The target was a TNase-like domain-containing protein from Sphingosinicella microcystinivorans.

Target sequence: MFAAALILSCIAPSVHDGDSLRCQGERVRLVGIDAPEMADSPRCKDGRRARSDCHEGRAVTSRDLLRSLTRGEVRCTVTGRDTYGRVLARCVSDGVDLNKAMLRAGMARRYR

Starting minibinder sequence: MTAEELIRERLRRIRFRSPEDRRIAEAVVLFLFRLVAAGAPEEQIEIFARGARRLGVPPSFLEFVREKGREAQ

Predicted starting complex, target first:
Amino acid sequence: MFAAALILSCIAPSVHDGDSLRCQGERVRLVGIDAPEMADSPRCKDGRRARSDCHEGRAVTSRDLLRSLTRGEVRCTVTGRDTYGRVLARCVSDGVDLNKAMLRAGMARRYR
Amino acid sequence: MTAEELIRERLRRIRFRSPEDRRIAEAVVLFLFRLVAAGAPEEQIEIFARGARRLGVPPSFLEFVREKGREAQ
């Protein structure tokens, strides 16, 4: 039995940080990248992250780039789910691979 | 011609590693223009400018984009 790949599509999805978006009610994580965290995020408040990972200016800039790239239709090909059930995906908008764009622009770093 | 249209037109003269890098660079420099036009903090502007340089946008082109943003304030 062959299952079709799950694709989520949405217009101008909600973007809260530089490696996530909300599409069709799902929290979508861009697979393979890690964007800077907002200074007030729980991960930054508990003191476990490096200060460069918890830099408000970088986090806002990373988020705002992703928002600018997702003003139109976004198509996300689901590649998995994490242990909390969040969708892991590779997303494209206007012919731009969003996962690659965030890396190429220096707004995210590779994550395993 | 709008400032954004002029930026797009002039960007076509720049060589990039790939057509995808050109599309990414276009998004970055247009967002940079809008940040400058909105009076965004210089720290944020410079982070974005660094991203554009990483993609192959020349410093002189980035100064051109910043000038257009200042004119639009």

All structures and effects described here were computed, and remain predictions untested by measurement.

## Mutant 1: E67R

The swap E67R reversed a charge in the binder's fourth helix, where E67 had no steady contact with the target. Binding-wise, the mutant was predicted to be essentially unchanged. The arginine also found no partner, so the position probably lay outside the interface. The starting design remained the parent, the best design so far, on which each mutant was built.

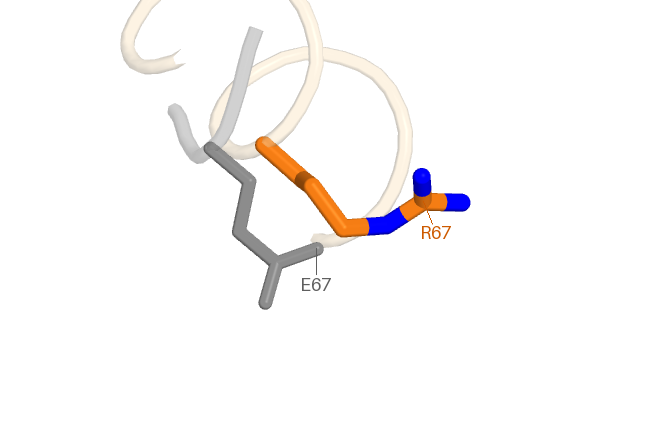
The E67R swap, with no target residue near enough to draw; close-ups show the old side chain in gray, the new one in orange and target residues in blue. Throughout, dashed lines are the polar contacts of just the one model drawn; some don't hold up in repeat predictions, and the text doesn't count them.

## Mutant 2: R17N and R23F

The binder's R17, in a loop, lay near the like-charged target R104, while R23, in the second helix, hydrogen-bonded to the backbone of target G95. After R17N and R23F, the binder was predicted to bind more loosely. Its position on the target became uncertain. Phenylalanine cannot donate a side-chain hydrogen bond, which may have mattered, but the two effects could not be separated.

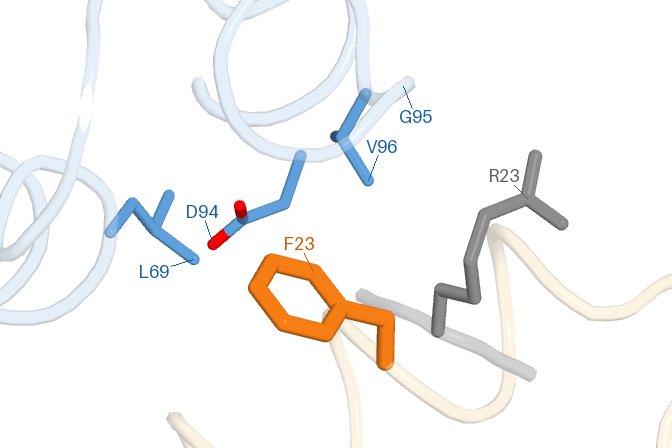
R23F with target L69, D94, G95 and V96.

## Mutant 3: E20H and F48K

The binder's E20, in the second helix, packed against target K100, formed a salt bridge with it, and hydrogen-bonded to the backbone of the like-charged D97. F48, in the third helix, rested on target T61, L65 and M107. With E20H and F48K, predicted engagement was severely impaired, and no reliable binding arrangement emerged. Either a ring replacing the glutamate or a charge entering a largely nonpolar patch could have been responsible.

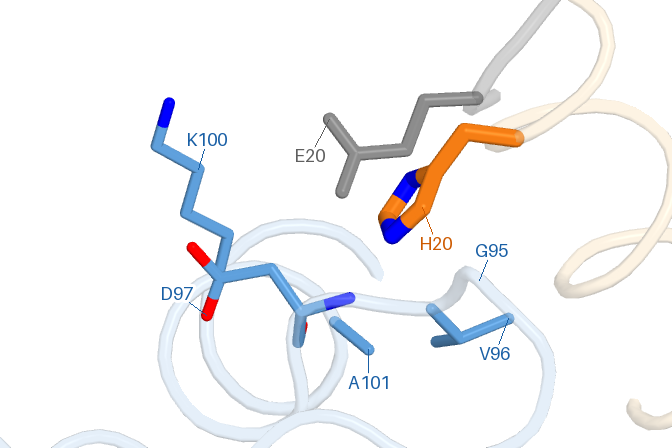
E20H with target G95, V96, D97, K100 and A101.

## Mutant 4: R17S

R17S removed the binder loop's positive charge from beside target R104. The swap left predicted affinity about where it was. Serine made no lasting contact, and the binder's E20 no longer lay close to target D97. Relieving these like-charge pairings apparently offered little, and the parent was kept.

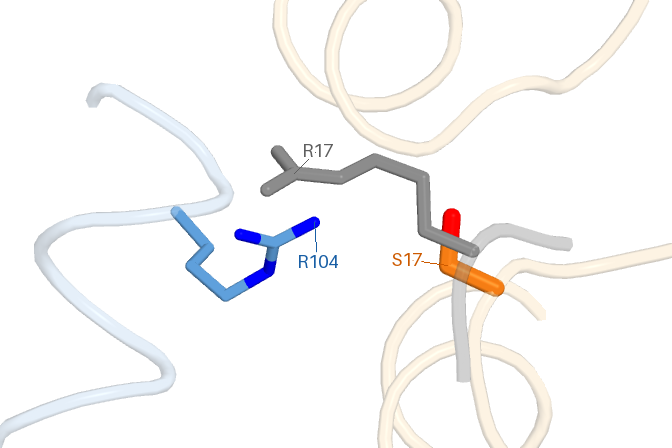
R17S with target R104.

## Mutant 5: F31Y and L35A

Both swaps fell in the binder's second helix, where F31 packed against target D64 and S68 and L35 had no steady partner. The mutant's predicted affinity increased. Y31 kept the packing and added a hydrogen bond to D64, while A35 made no regular contact. The new hydroxyl offered a plausible explanation, although an indirect effect of L35A could not be excluded. This mutant became the parent.

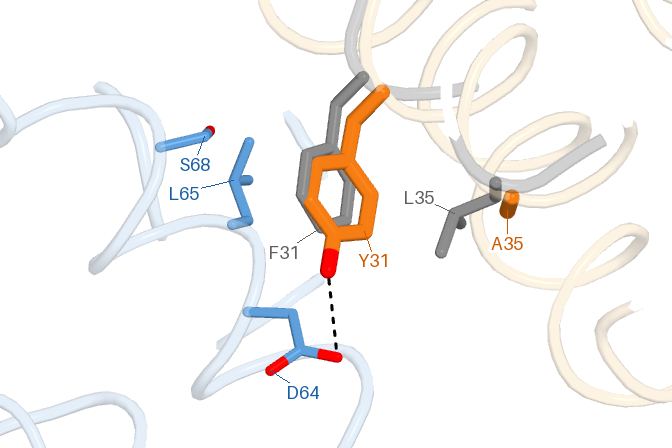
F31Y and L35A with target D64, L65 and S68.

## Mutant 6: I47H

I47H altered a residue of the binder's third helix that lay against target R58, T61 and M107. Next to the parent, the mutant was predicted to bind about equally well. Histidine kept those partners, suggesting room for a polar ring. Elsewhere, the binder's Y31 lost its hydrogen bond to target D64, and its E20 and F48 stopped packing on K100 and M107, respectively. The swap was not retained.

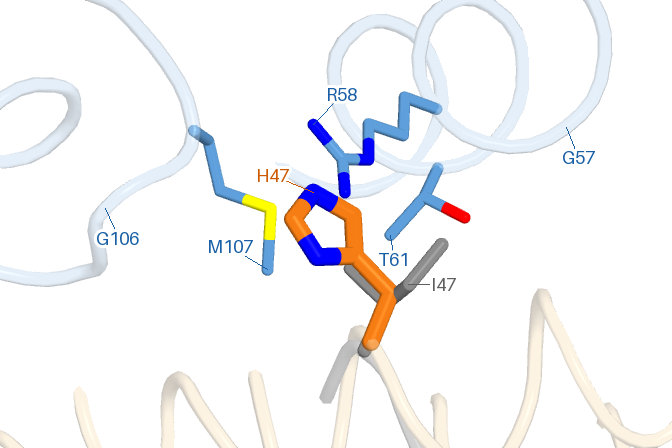
I47H with target G57, R58, T61, G106 and M107.

## Mutant 7: E20W

E20W placed tryptophan where the binder's glutamate had paired with target K100 and the backbone of D97. Modelled binding was greatly impaired, and the binder could not be placed with confidence. The swap both removed a charge and added bulk. Since the earlier mutant containing E20H had also fared badly, a ring may have been hard to accommodate here.

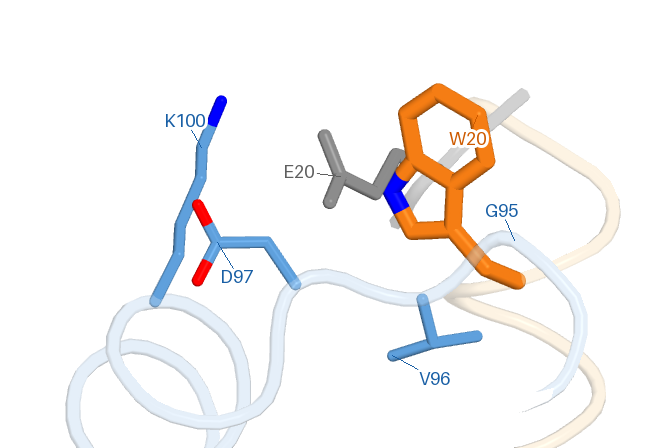
E20W with target G95, V96, D97 and K100.

## Mutant 8: I47L

I47L shifted the branch point of the binder side chain facing target R58, T61 and M107. After the swap, the binder was expected to bind as before. Leucine retained R58 and T61, but neither it nor the binder's F48 packed against M107. Close contact with that methionine therefore seemed dispensable. The parent was unchanged.

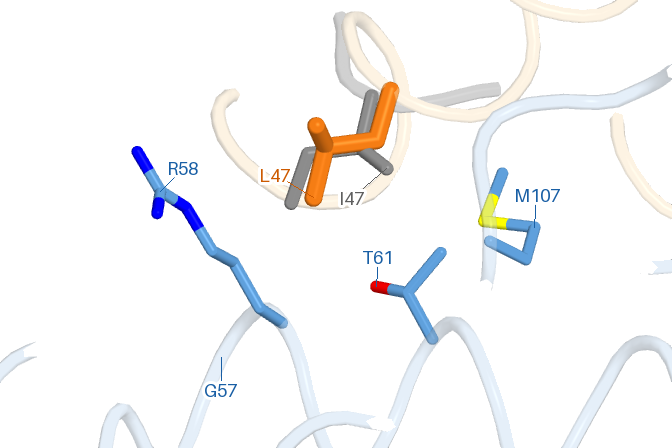
I47L with target G57, R58, T61 and M107.

## Mutant 9: L55Q

The binder's L55, in the third helix, packed against target R104 and A105. Once it took on L55Q, the binder was expected to engage the target far less well, and no dependable complex was obtained. Leucine had probably covered the alanine and the hydrocarbon stem of the arginine, a surface offering little to a polar amide.

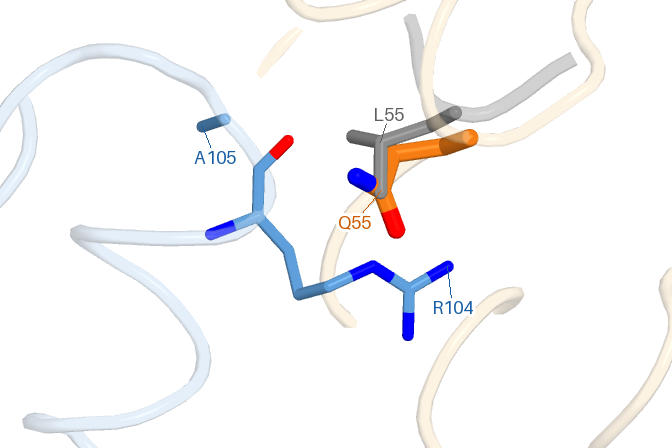
L55Q with target R104 and A105.

## Mutant 10: R17L

R17L put a hydrophobic residue in the binder's loop in place of the arginine near target R104. This kept predicted affinity roughly unchanged. Leucine only grazed R104 and, like serine, gave no reason to replace the parent. The position appeared to contribute little.

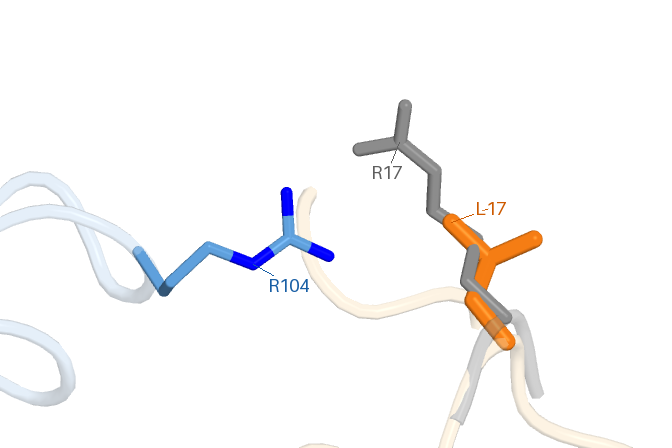
R17L with target R104.

## Mutant 11: G51T

G51T added a side chain in the binder's third helix, where glycine had only brushed target R104 and A105. Computed affinity decreased. Threonine packed against A105, but the binder lost the salt bridge from E20 to target K100, along with the packing of V28 on target L65 and of R54 on target G106. The added volume probably wedged the surfaces apart.

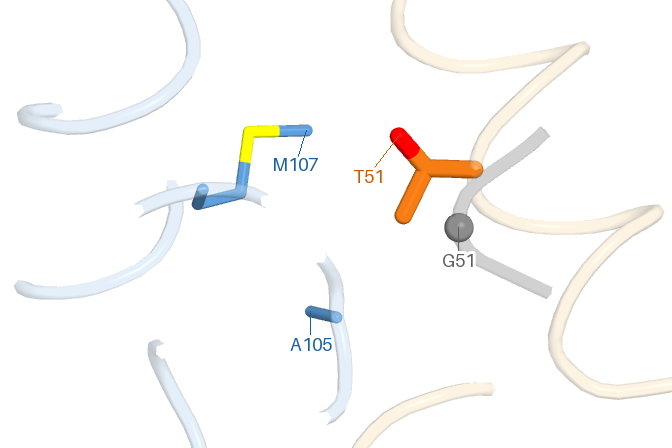
G51T with target A105 and M107.

## Mutant 12: G51M

G51M introduced a longer, more flexible side chain at the same binder glycine, beside target R104 and A105. Compared with the parent, the mutant was predicted to bind far worse, and it had no well-defined placement. Flexibility apparently could not compensate for a shortage of space.

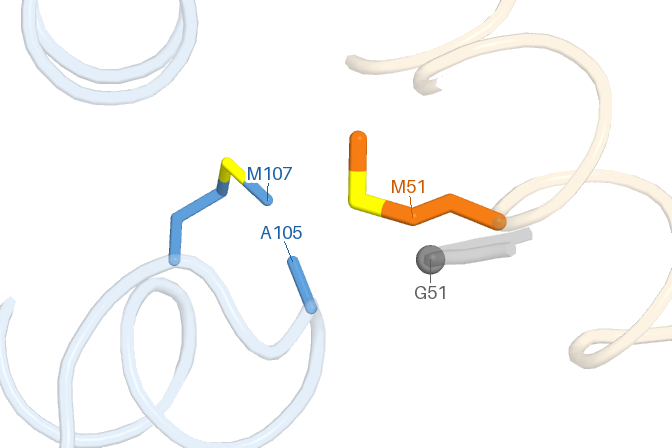
G51M with target A105 and M107.

## Mutant 13: E43N

E43N shortened and neutralized a residue of the binder's third helix that hydrogen-bonded to target H55. In terms of binding, the mutant was predicted to be much the same. Asparagine scarcely reached H55, suggesting that the hydrogen bond had been worth little. The parent was retained.

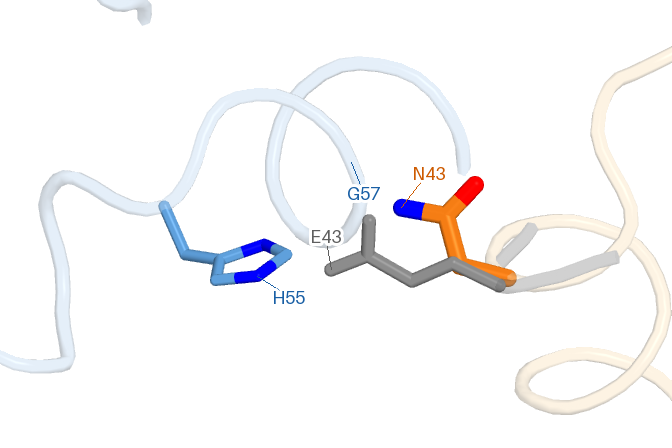
E43N with target H55 and G57.

## Mutant 14: R17I and I24L

The binder's R17 lay near target R104, and I24, in the second helix, packed against target A101 and R104. After R17I and I24L, the binder was predicted to bind much more loosely, with no clear position on the target. Because position 17 had tolerated serine and leucine, the altered shape at 24 was the likelier cause, although neither swap was tested alone.

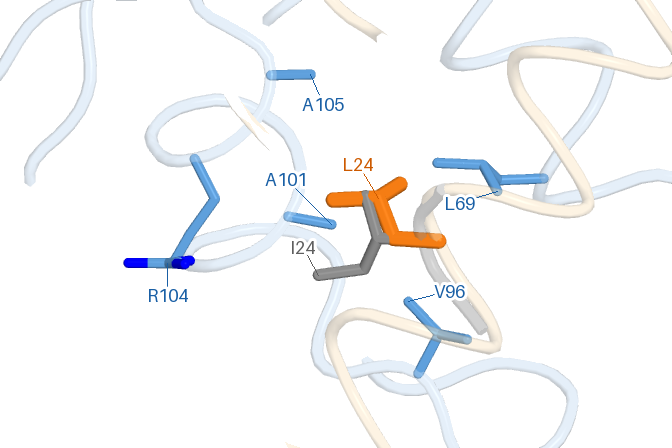
I24L with target L69, V96, A101, R104 and A105.

## Mutant 15: F48L

F48L replaced the binder's aromatic ring over target T61 and M107 with a smaller aliphatic group. With this swap, predicted engagement was greatly enhanced. Leucine packed only against T61, while the binder's R23 gained a salt bridge to target D94. The smaller residue may have let the helices settle more favorably, though the local contacts did not explain so large a gain. This mutant became the parent.

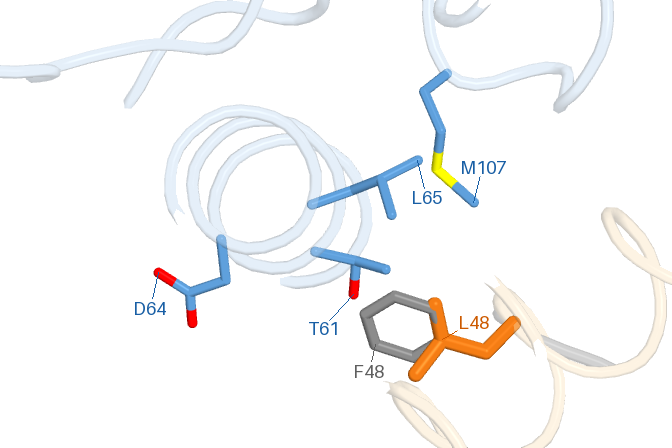
F48L with target T61, D64, L65 and M107.

## Mutant 16: G51I

In the new parent, G51I substituted isoleucine for the binder glycine that lightly touched target A105. The swap sharply lowered predicted affinity. Isoleucine packed against A105 and M107, but the binder's E20 lost its salt bridge to target K100, and its V28 and I47 separated from target L65 and R58, respectively. As with threonine, local packing seemed to come at the expense of the wider fit.

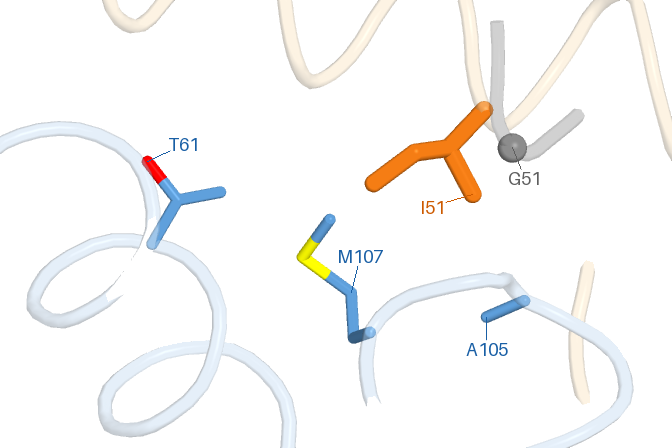
G51I with target T61, A105 and M107.

## Mutant 17: E20A and L48M

E20A removed the binder's salt bridge to target K100, and L48M lengthened the residue resting on target T61. The mutant's predicted affinity was maintained. Alanine just reached target V96, and methionine still packed against T61. Unless the swaps offset each other, the salt bridge was dispensable, which pointed to bulk as the difficulty with E20W. Neither swap was carried forward.

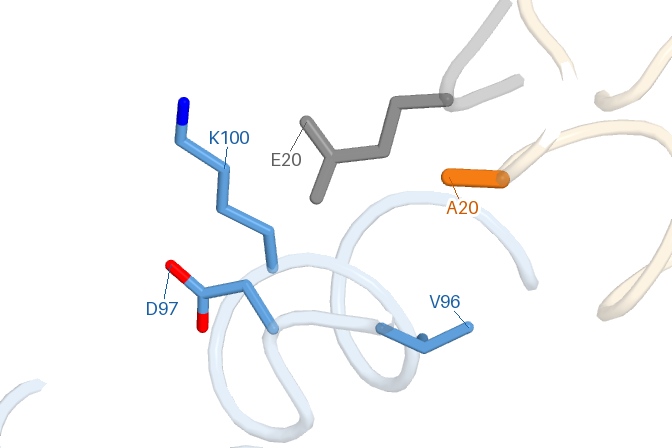
E20A with target V96, D97 and K100.

## Mutant 18: Y31L

Y31L removed the binder tyrosine that both packed against and hydrogen-bonded to target D64. Next to the parent, the mutant was predicted to bind far better. Leucine packed against D64 and the hydrophobic L65, and the binder's Q44 came to rest on target G57, although its R23 lost the salt bridge to target D94. A compact nonpolar fit apparently outweighed whatever the tyrosine's hydrogen bond had supplied. This mutant became the parent.

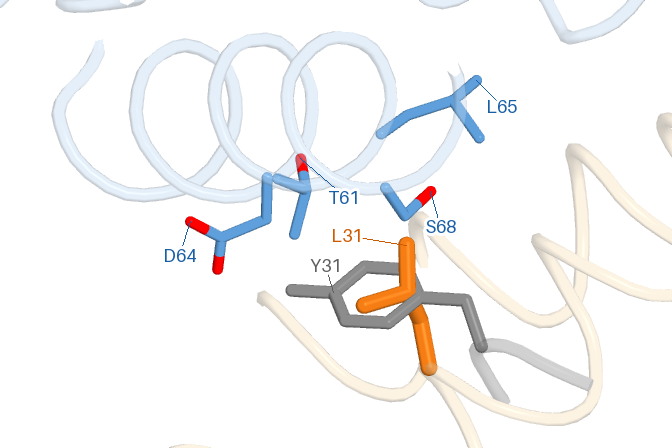
Y31L with target T61, D64, L65 and S68.

## Mutant 19: R23K

R23K preserved the charge of a binder residue that hydrogen-bonded to the backbone of target D94 and packed against V96. Binding-wise, the mutant was predicted to be unchanged. Lysine kept both interactions and added packing and a salt bridge with D94. These additions, probably exposed to water, seemed to count for little, and the parent was kept.

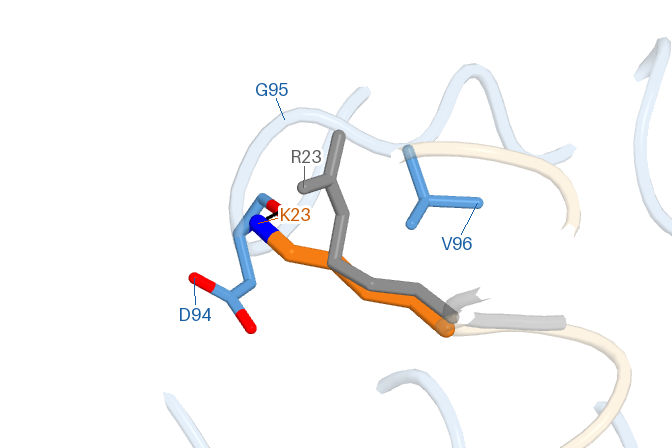
R23K with target D94, G95 and V96.

## What the predictions favored

The best design was mutant 18, which differed from the start by F31L, L35A and F48L. It was predicted to bind far better than the starting design, through a confidently modelled interface.

Final sequence: MTAEELIRERLRRIRFRSPEDRRIAEAVVLLLFRAVAAGAPEEQIEILARGARRLGVPPSFLEFVREKGREAQ

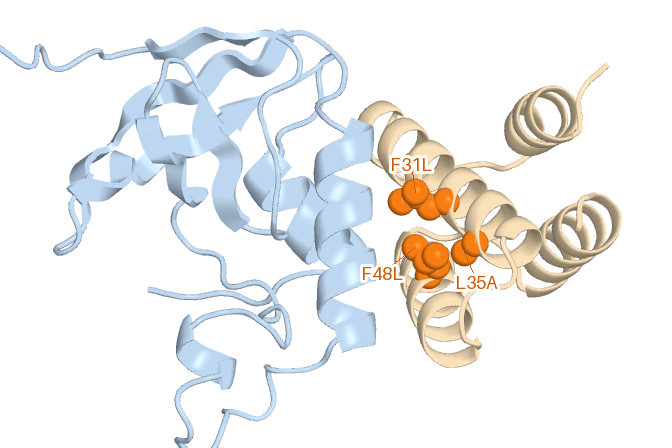
The final complex, with the target in pale blue, the binder in pale orange and side chains that differ from the start as orange spheres.

The predictions favored close, mostly aliphatic packing by the binder's second and third helices. Leucine was preferred to the aromatic residues tried at binder position 31, against target D64 and L65, and at 48, against T61, where methionine also appeared acceptable. L55 on target R104 and A105 seemed to need its nonpolar character, and I24 on V96 and A101 was best left alone, on less direct evidence. The binder's A27 and V28 extended this surface over target L69 and L65, while position 47 accepted isoleucine, leucine or histidine.

Polar contacts appeared more forgiving. Arginine or lysine at binder position 23 served the target's loop around D94, and glutamate or perhaps alanine suited position 20, near K100. The binder's D21 paired with target R104 and its R54 bonded to the backbone of L103 and R104, but neither was varied. Single swaps at binder positions 17, 43 and 67 made little difference.

The predictions argued against a bulky ring at binder position 20, a polar residue at 55 and, most consistently, added volume at 51, where glycine outperformed every replacement tried and seemed to let the third helix lie close against target A105.